Scientist: The target is the plasmid maintenance system killer protein from Deinococcus, with this sequence: MKFEFGSAIIKDIYEQGFSSRYARKFGPEVVKGFFKVMDRIDAAADEFDLAAFRGLNYKALQGNRSHQHSLRINDQWRVVVERQQAADGTWLLVVNIEDYH

The starting antibody Fv, numbered sequentially along each chain, is: VH: EVQLQESGPSLVKPSQTLSLTCSVTGDSITSDLWSWIRKFPGNKLEYMGYITVTGSTKYHPSLKSRISITRDTSKNQYYLQLNSVTTEDTATYYCASRDLDVWGAGTTVTVSS VL: DIVLTQSPATLSVTPGDSVSLSCRASQSVKMYLHWYQQKSHESPRLLIKYVPLLESGIPSRFSGSGSGTDFTLSINSVETEDFGMYFCQQSHRSRSTFGGGTKLEIK

The predicted pose of the binder on its target:
């Protein structure tokens, strides 16, 4: 499934990994979880495949955030994406790694 | 604990179809993505392809015309078919999770007259 | 395809020696480089997923380093159970590929 980055910070973590200065605030397990989520987005055929993957818990956020979807890293952290439409289907804009709070 | 086990013939004749089964225990095959890998004589590994949670497939481009990966969710099994085999398809075949953190024991298949 | 070149092809060592195994990629794979061990008559075992993170249960004598195109698996004080084949594998946005392997054998 196609994706791009809507955050320079998140893009830097994806591209630099543990060498990114932004990776320190998340720690190694959250960054590893982010890589696993990104690998699963890349491997997925479409968003229905993401939705069927129980471990990701792919779902729309509620309220004024209903334009965003989340994918689970662990019990505390999630990846936030925004669905984008193109002629050849839906792709994902990856915008954040956030704590559930 | 997730366990994978390959089964199928050890000898296949050239031009025939190679058919293998992966039996998965300890988890549902609908909870992950599943792959086939092969190891040639000389220890070269090739990632053959995988099947997604919804049953969509992705294949190695050189195999795309000959390969099929399918599943039966009621048996918790997924399958490899490789058509029109040659002696170059002689290898040890592994089933594994897409992330390659869980592997089957492997099954050796010889393609010979 | 991204080609992974492992060197040397064979390392002959005595238990207690420390060794380094090289994996070089034909183009950058960022941190999406993984390491596997395969002993005779066994399936591959994941050692490192996303360099440098060791998998749970892997002894601390194993470590991974590098990024981009040049990666190293290090084993401090090789034990008799460490002999076997070692493979690198990449998963960066392209079709997954494996290195040719390094055989670690007793001298």
């Amino acid at each position: 499934m196609k994706f791009e980055f809507g955050s320079a910070i998140i893009k830097d973590i994806y591209e630099q990994g543990f060498s990114s200065r932004y990776a320190r605030k998340f720690g190694p397990e959250v960054v590893k979880g982010f890589f696993k989520v990104m690998d699963r987005i890349d491997a997925a055929a479409d968003e229905f495949d993401l939705a069927a993957f129980r471990g990701l818990n792919y779902k729309a956020l509620q309220g004024n955030r209903s334009h965003q979807h989340s994918l689970r890293i662990n019990d505390q952290w999630r990846v936030v994406v925004e669905r984008q439409q193109a002629a050849d289907g839906t792709w994902l804009l990856v915008v954040n790694i956030e704590d559930y709070h | 604990e997730v366990q994978l086990q390959e089964s199928g013939p050890s000898l296949v004749k050239p031009s025939q179809t190679l058919s293998l089964t992966c039996s998965v225990t300890g988890d549902s095959i609908t909870s992950d993505l599943w792959s086939w890998i092969r190891k040639f004589p000389g220890n070269k590994l090739e990632y053959m392809g995988y099947i997604t949670v919804t049953g969509s497939t992705k294949y190695h481009p050189s195999l795309k015309s000959r390969i099929s990966i399918t599943r039966d969710t009621s048996k918790n099994q997924y399958y490899l078919q490789l058509n029109s085999v040659t002696t170059e398809d002689t290898a040890t075949y592994y089933c594994a999770s897409r992330d390659l953190d869980v592997w089957g024991a492997g099954t050796t298949v010889t393609v010979s007259s | 395809d991204i080609v992974l070149t492992q060197s040397p092809a064979t390392l002959s060592v005595t238990p207690g020696d420390s060794v380094s195994l090289s994996c070089r990629a034909s183009q950058s794979v960022k941190m999406y480089l993984h390491w596997y061990q395969q002993k005779s008559h066994e399936s591959p075992r994941l050692l490192i997923k996303y360099v440098p993170l060791l998998e749970s249960g892997i002894p601390s004598r194993f470590s991974g380093s590098g990024s981009g195109t040049d990666f190293t698996l290090s084993i401090n004080s090789v034990e008799t159970e460490d002999f076997g084949m070692y493979f690198c594998q990449q998963s960066h946005r392209s079709r997954s590929t494996f290195g040719g392997g390094t055989k670690l054998e007793i001298k």

Colleague: Every structure and outcome here is a computed prediction, untested by experiment.

Scientist: Any predicted binding penalty from combining VH T54→Q and S56→G in CDR-H2 with VL E55→D in CDR-L2?

Colleague: Yes, a penalty. VH Q54 keeps the backbone hydrogen bond to target D49 but loses threonine's additional one, and G56 gives up a faint contact with target A45. VL D55, shorter than glutamate, no longer forms the salt bridge to target K32. Either polar loss could matter, but this candidate cannot separate them.

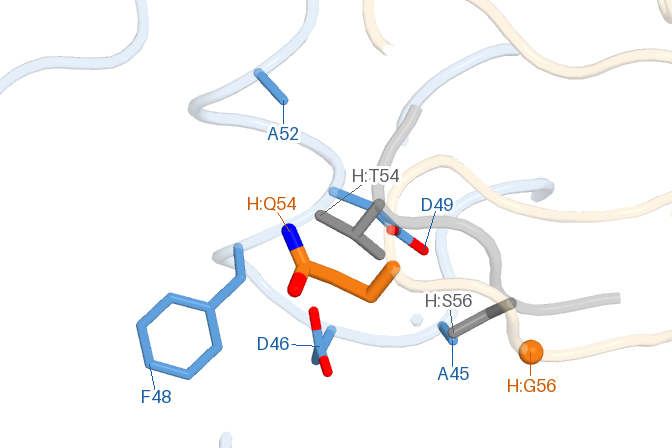
VH T54→Q and S56→G near target A45, F48 and D49, with old side chains gray, new ones orange and target residues blue. Each close-up shows one of several predicted models, with close polar atoms joined by dashes; the discussion ignores those that don't recur across predictions.

Scientist: Does VL Y32→K, in CDR-L1, weaken or strengthen the modelled association?

Colleague: It does neither. The tyrosine rests against target Y14, F35 and D39. Lysine leaves F35, but hydrogen-bonds to Y14 and forms a salt bridge with D39. Charge pairing seems to compensate for the lost ring, and the starting design remains the incumbent.

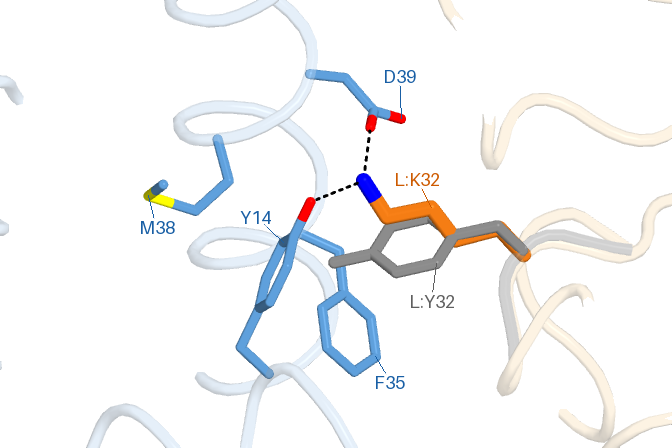
VL Y32→K beside target Y14, F35 and D39.

Scientist: Is VL M31→N, in the same loop, a predicted upgrade for binding?

Colleague: No, it's a sideways move, so methionine stays. It spans target Q16, G17 and F35, whereas the shorter asparagine reaches only G17. That extra reach apparently contributes little.

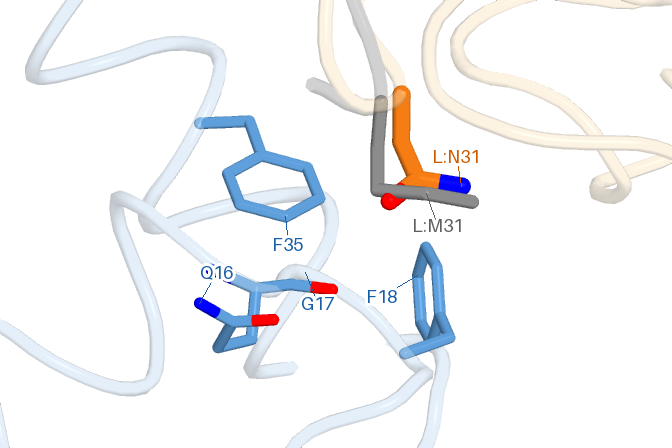
VL M31→N near target Q16, G17 and F35.

Scientist: Any computed binding penalty from VH L33→V in CDR-H1?

Colleague: None; it's a bonus, and this becomes the incumbent. Valine only grazes target F53, which leucine sits against, so the local contact doesn't explain the gain. Elsewhere, VH R98 gains a salt bridge to target D39 and contact with R40, while VL Y32 and Y50 lose their hold on D39. The benefit may come from that rearrangement.

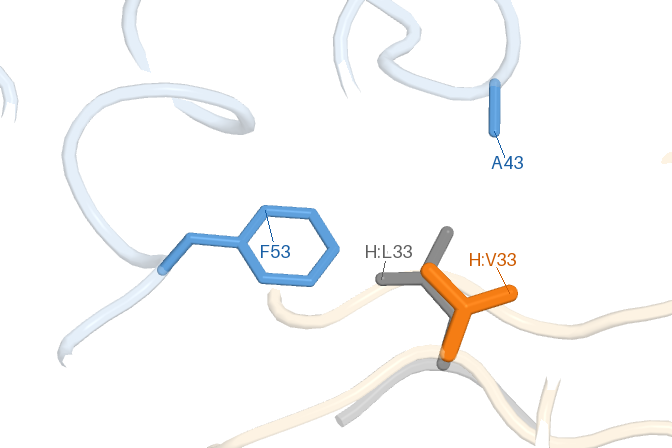
VH L33→V with target A43 and F53.

Scientist: Do VH S31→G in CDR-H1, VH D99→N in CDR-H3 and VL Y32→R together weaken or strengthen predicted binding?

Colleague: Neither, and they aren't kept. VH G31 still hydrogen-bonds to target R54, now backbone to backbone, and VL R32 reproduces the tyrosine's contacts with target Y14 and F35. VH N99 loses salt bridges to target K36 and R40, but also removes a negative charge close to target D39. Those effects may offset each other.

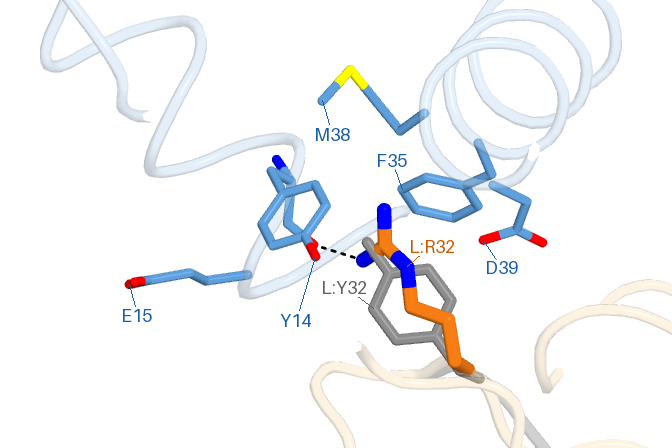
VL Y32→R near target Y14, F35 and D39.

Scientist: Is VL E55→R an upgrade over the incumbent in the predictions?

Colleague: No, it's a downgrade. Glutamate pairs with target K32, while arginine brings a like charge and finds no stable partner. The earlier candidate with aspartate here also lost that bridge and fared worse, suggesting that both negative charge and reach matter.

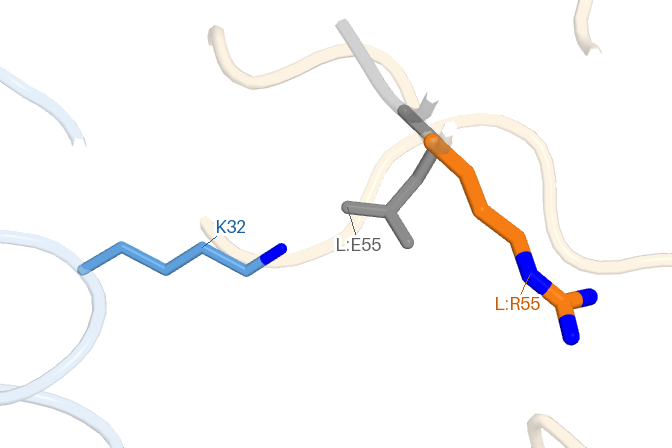
VL E55→R with target K32.

Scientist: Any predicted binding penalty from VH V33→L, VH R98→Y in CDR-H3 and VL P52→Q in CDR-L2?

Colleague: None; it's a bonus, and all three enter the new incumbent. VH L33 restores contact with target F53. VH Y98 trades arginine's interactions with target D39 and R40 for a place against A43. VL Q52 reaches target F18, where proline had no lasting contact, and VL Y50 regains its hydrogen bond to target D39. Broader packing may help, but no single replacement can take credit, especially as valine was preferred at VH 33 before.

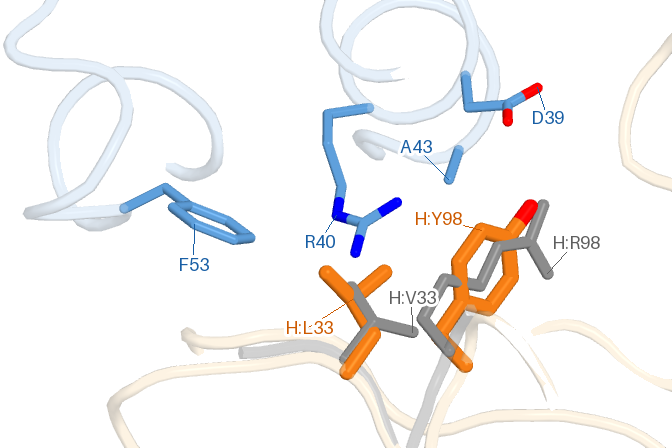
VH R98→Y and V33→L near target D39, R40, A43 and F53.

Scientist: Does VL M31→Q weaken or strengthen the computed association?

Colleague: It does neither, so methionine remains. Glutamine, similar in length, preserves the contacts with target Q16, G17 and F35 and adds a hydrogen bond to the E15 backbone. That bond may only repay the cost of taking a polar group out of water.

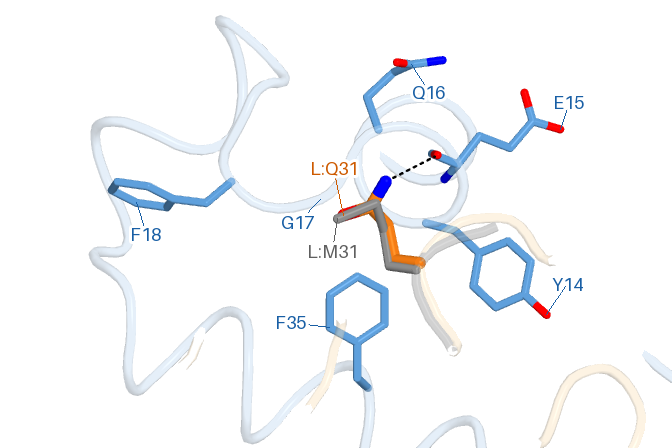
VL M31→Q beside target E15, Q16, G17 and F35.

Scientist: Is VL R93→G, in CDR-L3, an upgrade for predicted binding?

Colleague: No, a sideways move, and it isn't adopted. Arginine hydrogen-bonds to target D42 through its own backbone, and glycine only brushes that residue. Neither the long side chain nor that bond appears essential.

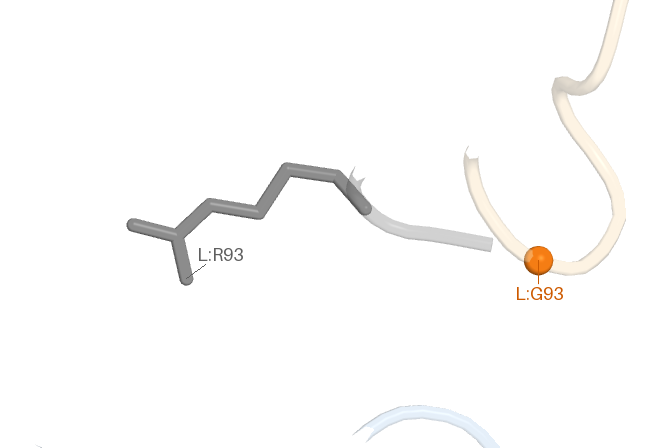
VL R93→G, with the old binder laid onto the new pose and no target residue close enough to be drawn.

Scientist: Any modelled binding penalty from VH Y50→L in CDR-H2?

Colleague: Yes, a penalty. Tyrosine lies against target A43 and hydrogen-bonds to its backbone. Leucine, shorter and without a hydroxyl, does neither. Salt bridges from VH D32 to target R40 and from VH D99 to target K36 also disappear, so the tyrosine may help position the surrounding interface.

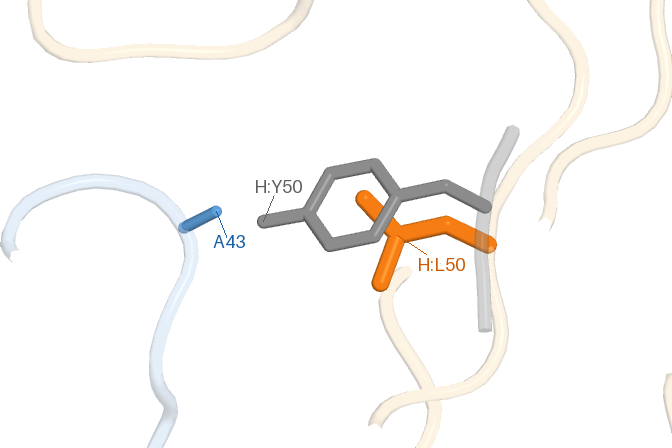
VH Y50→L with target A43.

Scientist: Does pairing VL K30→Y with VL Y32→K, both in CDR-L1, weaken or strengthen the predicted association?

Colleague: It strengthens it, giving a new incumbent. At VL 30, lysine contacts target E15, while tyrosine covers both Y14 and E15. VL K32 gives up target F35 but stays against Y14 and bridges to D39 and D42, two acids on one helical face. VL S94 also gains a hydrogen bond to the target D42 backbone. Lysine alone was neutral in an earlier background, so the new ring or the pairing may be responsible.

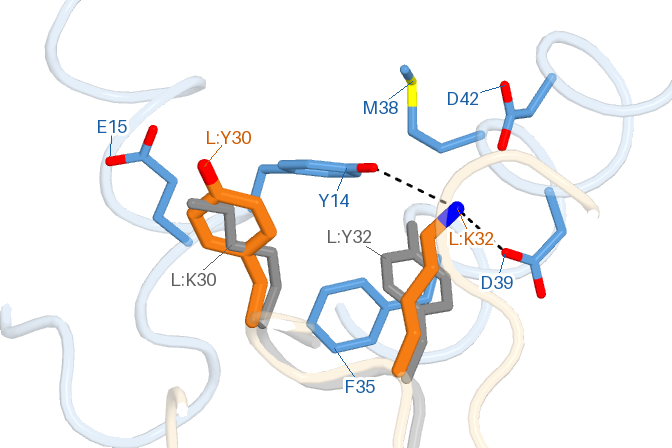
VL K30→Y and Y32→K near target Y14, E15, D39 and D42.

Scientist: Is VH D99→Q a predicted upgrade over that incumbent?

Colleague: No, it's level, and aspartate stays. Glutamine exchanges the salt bridges to target K36 and R40 for a hydrogen bond to D39, the residue whose charge opposes the aspartate. On this patch of mixed charge, losing attraction and repulsion together plausibly evens out.

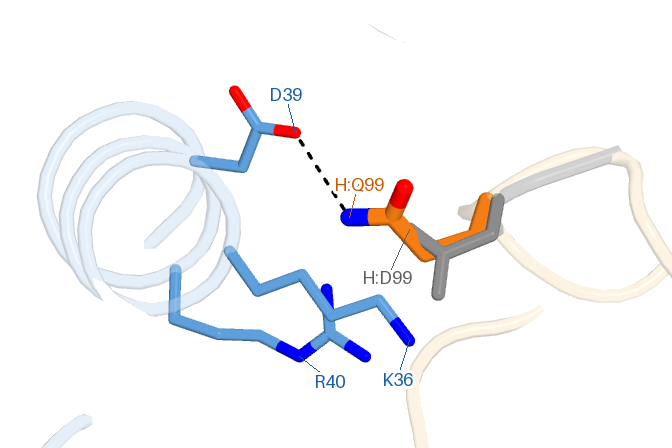
VH D99→Q among target K36, D39 and R40.

Scientist: Any computed binding penalty from VL H92→R in CDR-L3?

Colleague: None, and no bonus either, so histidine stays. It skims target Y14 and D42, and arginine skims only D42, forming no salt bridge despite its charge. VL S94 gains a hydrogen bond to target D42 as VL K32 loses its bridge there, which looks like an even trade.

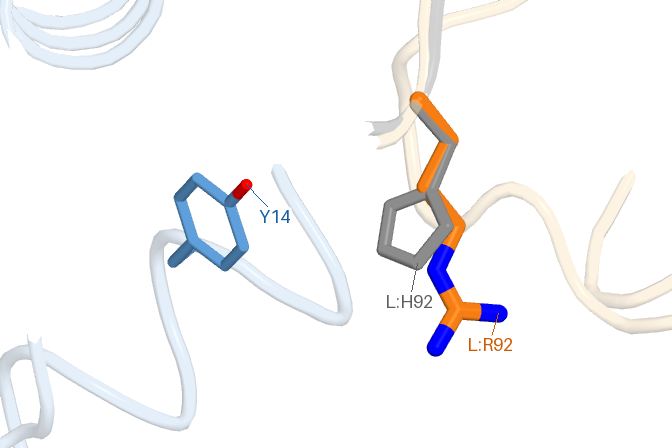
VL H92→R with target Y14.

Scientist: Do VH L33→D in CDR-H1 plus VH Y50→L and V53→H in CDR-H2 weaken or strengthen modelled binding?

Colleague: They weaken it. VH D33 swaps contact with target F53 for a salt bridge to R40. VH H53 keeps valine's contacts with target A52 and F53 and adds hydrogen bonds to the D49 and F53 backbones. But VH L50 again loses target A43. That replacement hurt on its own, making it the likeliest cause and leaving the other two unresolved.

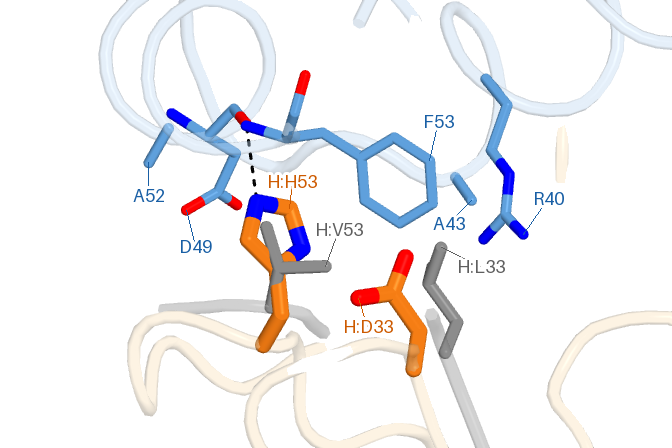
VH V53→H and L33→D near target R40, D49, A52 and F53.

Scientist: Is VL K32→F an upgrade in predicted binding?

Colleague: No, another sideways move, and lysine is retained. Phenylalanine gives up the bridges to target D39 and D42 and settles against Y14, F35 and D39, much like the original tyrosine. With aromatic and acidic neighbours, this site seems to accept either a ring or a positive charge.

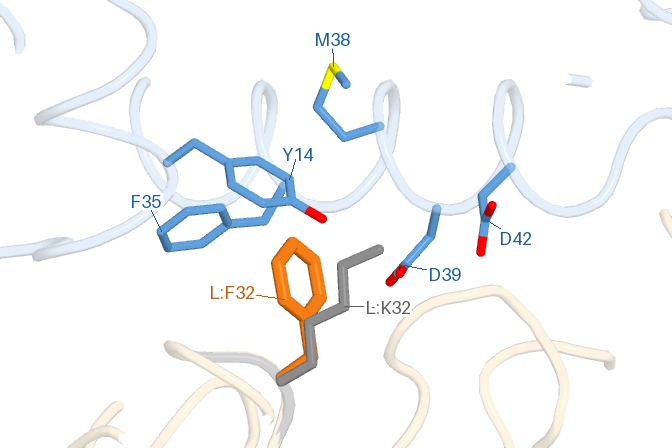
VL K32→F beside target Y14, F35, D39 and D42.

Scientist: Any predicted binding penalty from VH Y50→H, VL Y50→L in CDR-L2 and VL H92→Y?

Colleague: Yes, a penalty. VH H50 loses the hydrogen bond to target A43 and hardly reaches it. VL Y50 lies along a target helix at K32, F35, K36 and D39, hydrogen-bonding to D39, while leucine retains only K32 and F35. VL Y92 is as marginal as the histidine, just brushing target Y14. The two lost tyrosines are the probable cause, though their shares are unknown.

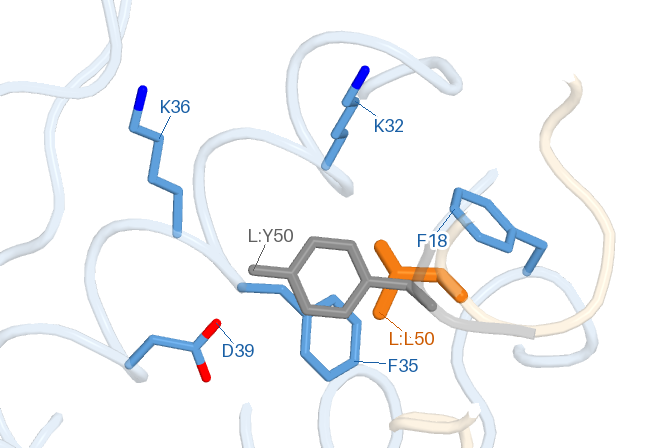
VL Y50→L near target K32, F35, K36 and D39.

Scientist: Do VH D32→N in CDR-H1, VH S56→F and VH D99→L weaken or strengthen the computed association?

Colleague: Neither, so the incumbent stands. VH N32 loses the salt bridge to target R40, while VH F56 turns a faint contact with target A45 into a fuller one. VH L99 rests against target K36 and D39, shedding aspartate's bridges and its repulsion. Added packing may balance the lost charge pairs.

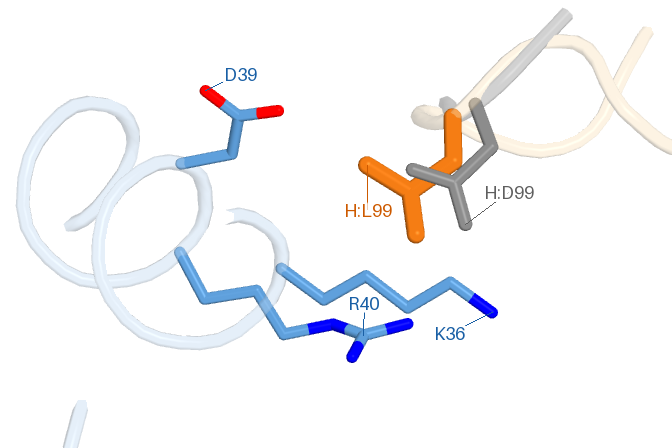
VH D99→L among target K36, D39 and R40.

Scientist: Is VL M31→Q a predicted upgrade now that VL Y30 and K32 flank it?

Colleague: No, it's still sideways, and it isn't kept. Glutamine matches methionine's contacts with target E15, Q16, G17 and F35 and again bonds to the E15 backbone. VL Q52 gains a hydrogen bond to target S19, while VL S94 loses one to target D42. The position looks tolerant in both settings.

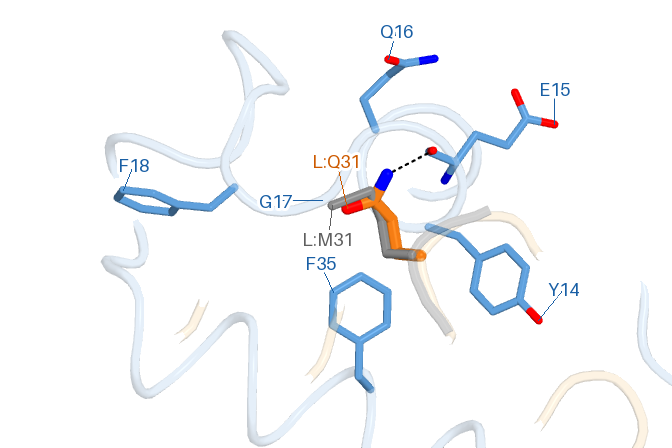
VL M31→Q with target E15, Q16, G17 and F35.

Scientist: Which design is best overall?

Colleague: The one carrying VH R98→Y with VL K30→Y, Y32→K and P52→Q, and with VH 33 back at leucine. Its predicted binding is far better than the starting design's, and its modelled interface is confident. The sequence is: VH: EVQLQESGPSLVKPSQTLSLTCSVTGDSITSDLWSWIRKFPGNKLEYMGYITVTGSTKYHPSLKSRISITRDTSKNQYYLQLNSVTTEDTATYYCASYDLDVWGAGTTVTVSS VL: DIVLTQSPATLSVTPGDSVSLSCRASQSVYMKLHWYQQKSHESPRLLIKYVQLLESGIPSRFSGSGSGTDFTLSINSVETEDFGMYFCQQSHRSRSTFGGGTKLEIK

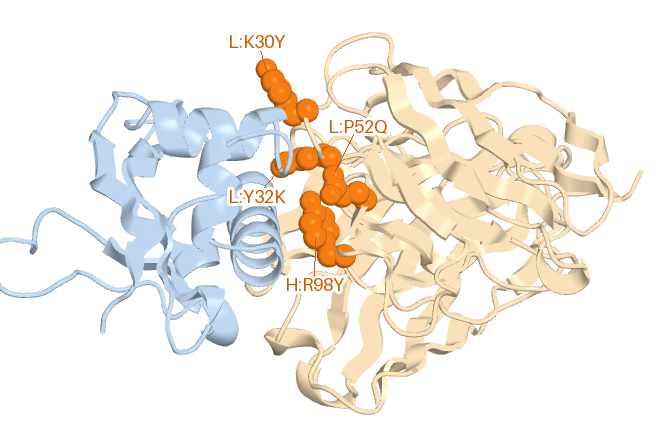
The whole final complex, with the target pale blue, the binder pale orange and side chains that differ from the start as orange spheres.

Scientist: What does this target want from a binder?

Colleague: The predictions most clearly favor tyrosine at VH 50, bonding to the backbone of target A43, and glutamate at VL 55, reaching target K32. With less certainty, because they changed only in groups, they favor VL Y50 along the target helix from K32 to D39, and VH T54 hydrogen-bonding to target D49.

The combinations predicted to help put a ring at VL 30 over target Y14 and E15, a ring at VH 98 against target A43, and glutamine at VL 52 against target F18. VL 32 accepts an aromatic or basic side chain, while leucine or valine at VH 33 can serve near target F53. VL 31, 92 and 93 and VH 99 tolerate the replacements tried without any predicted gain.

The predictions argue against shrinking VH Y50, reversing the charge at VL 55, or assuming that an extra hydrogen bond or salt bridge will help when it displaces another interaction.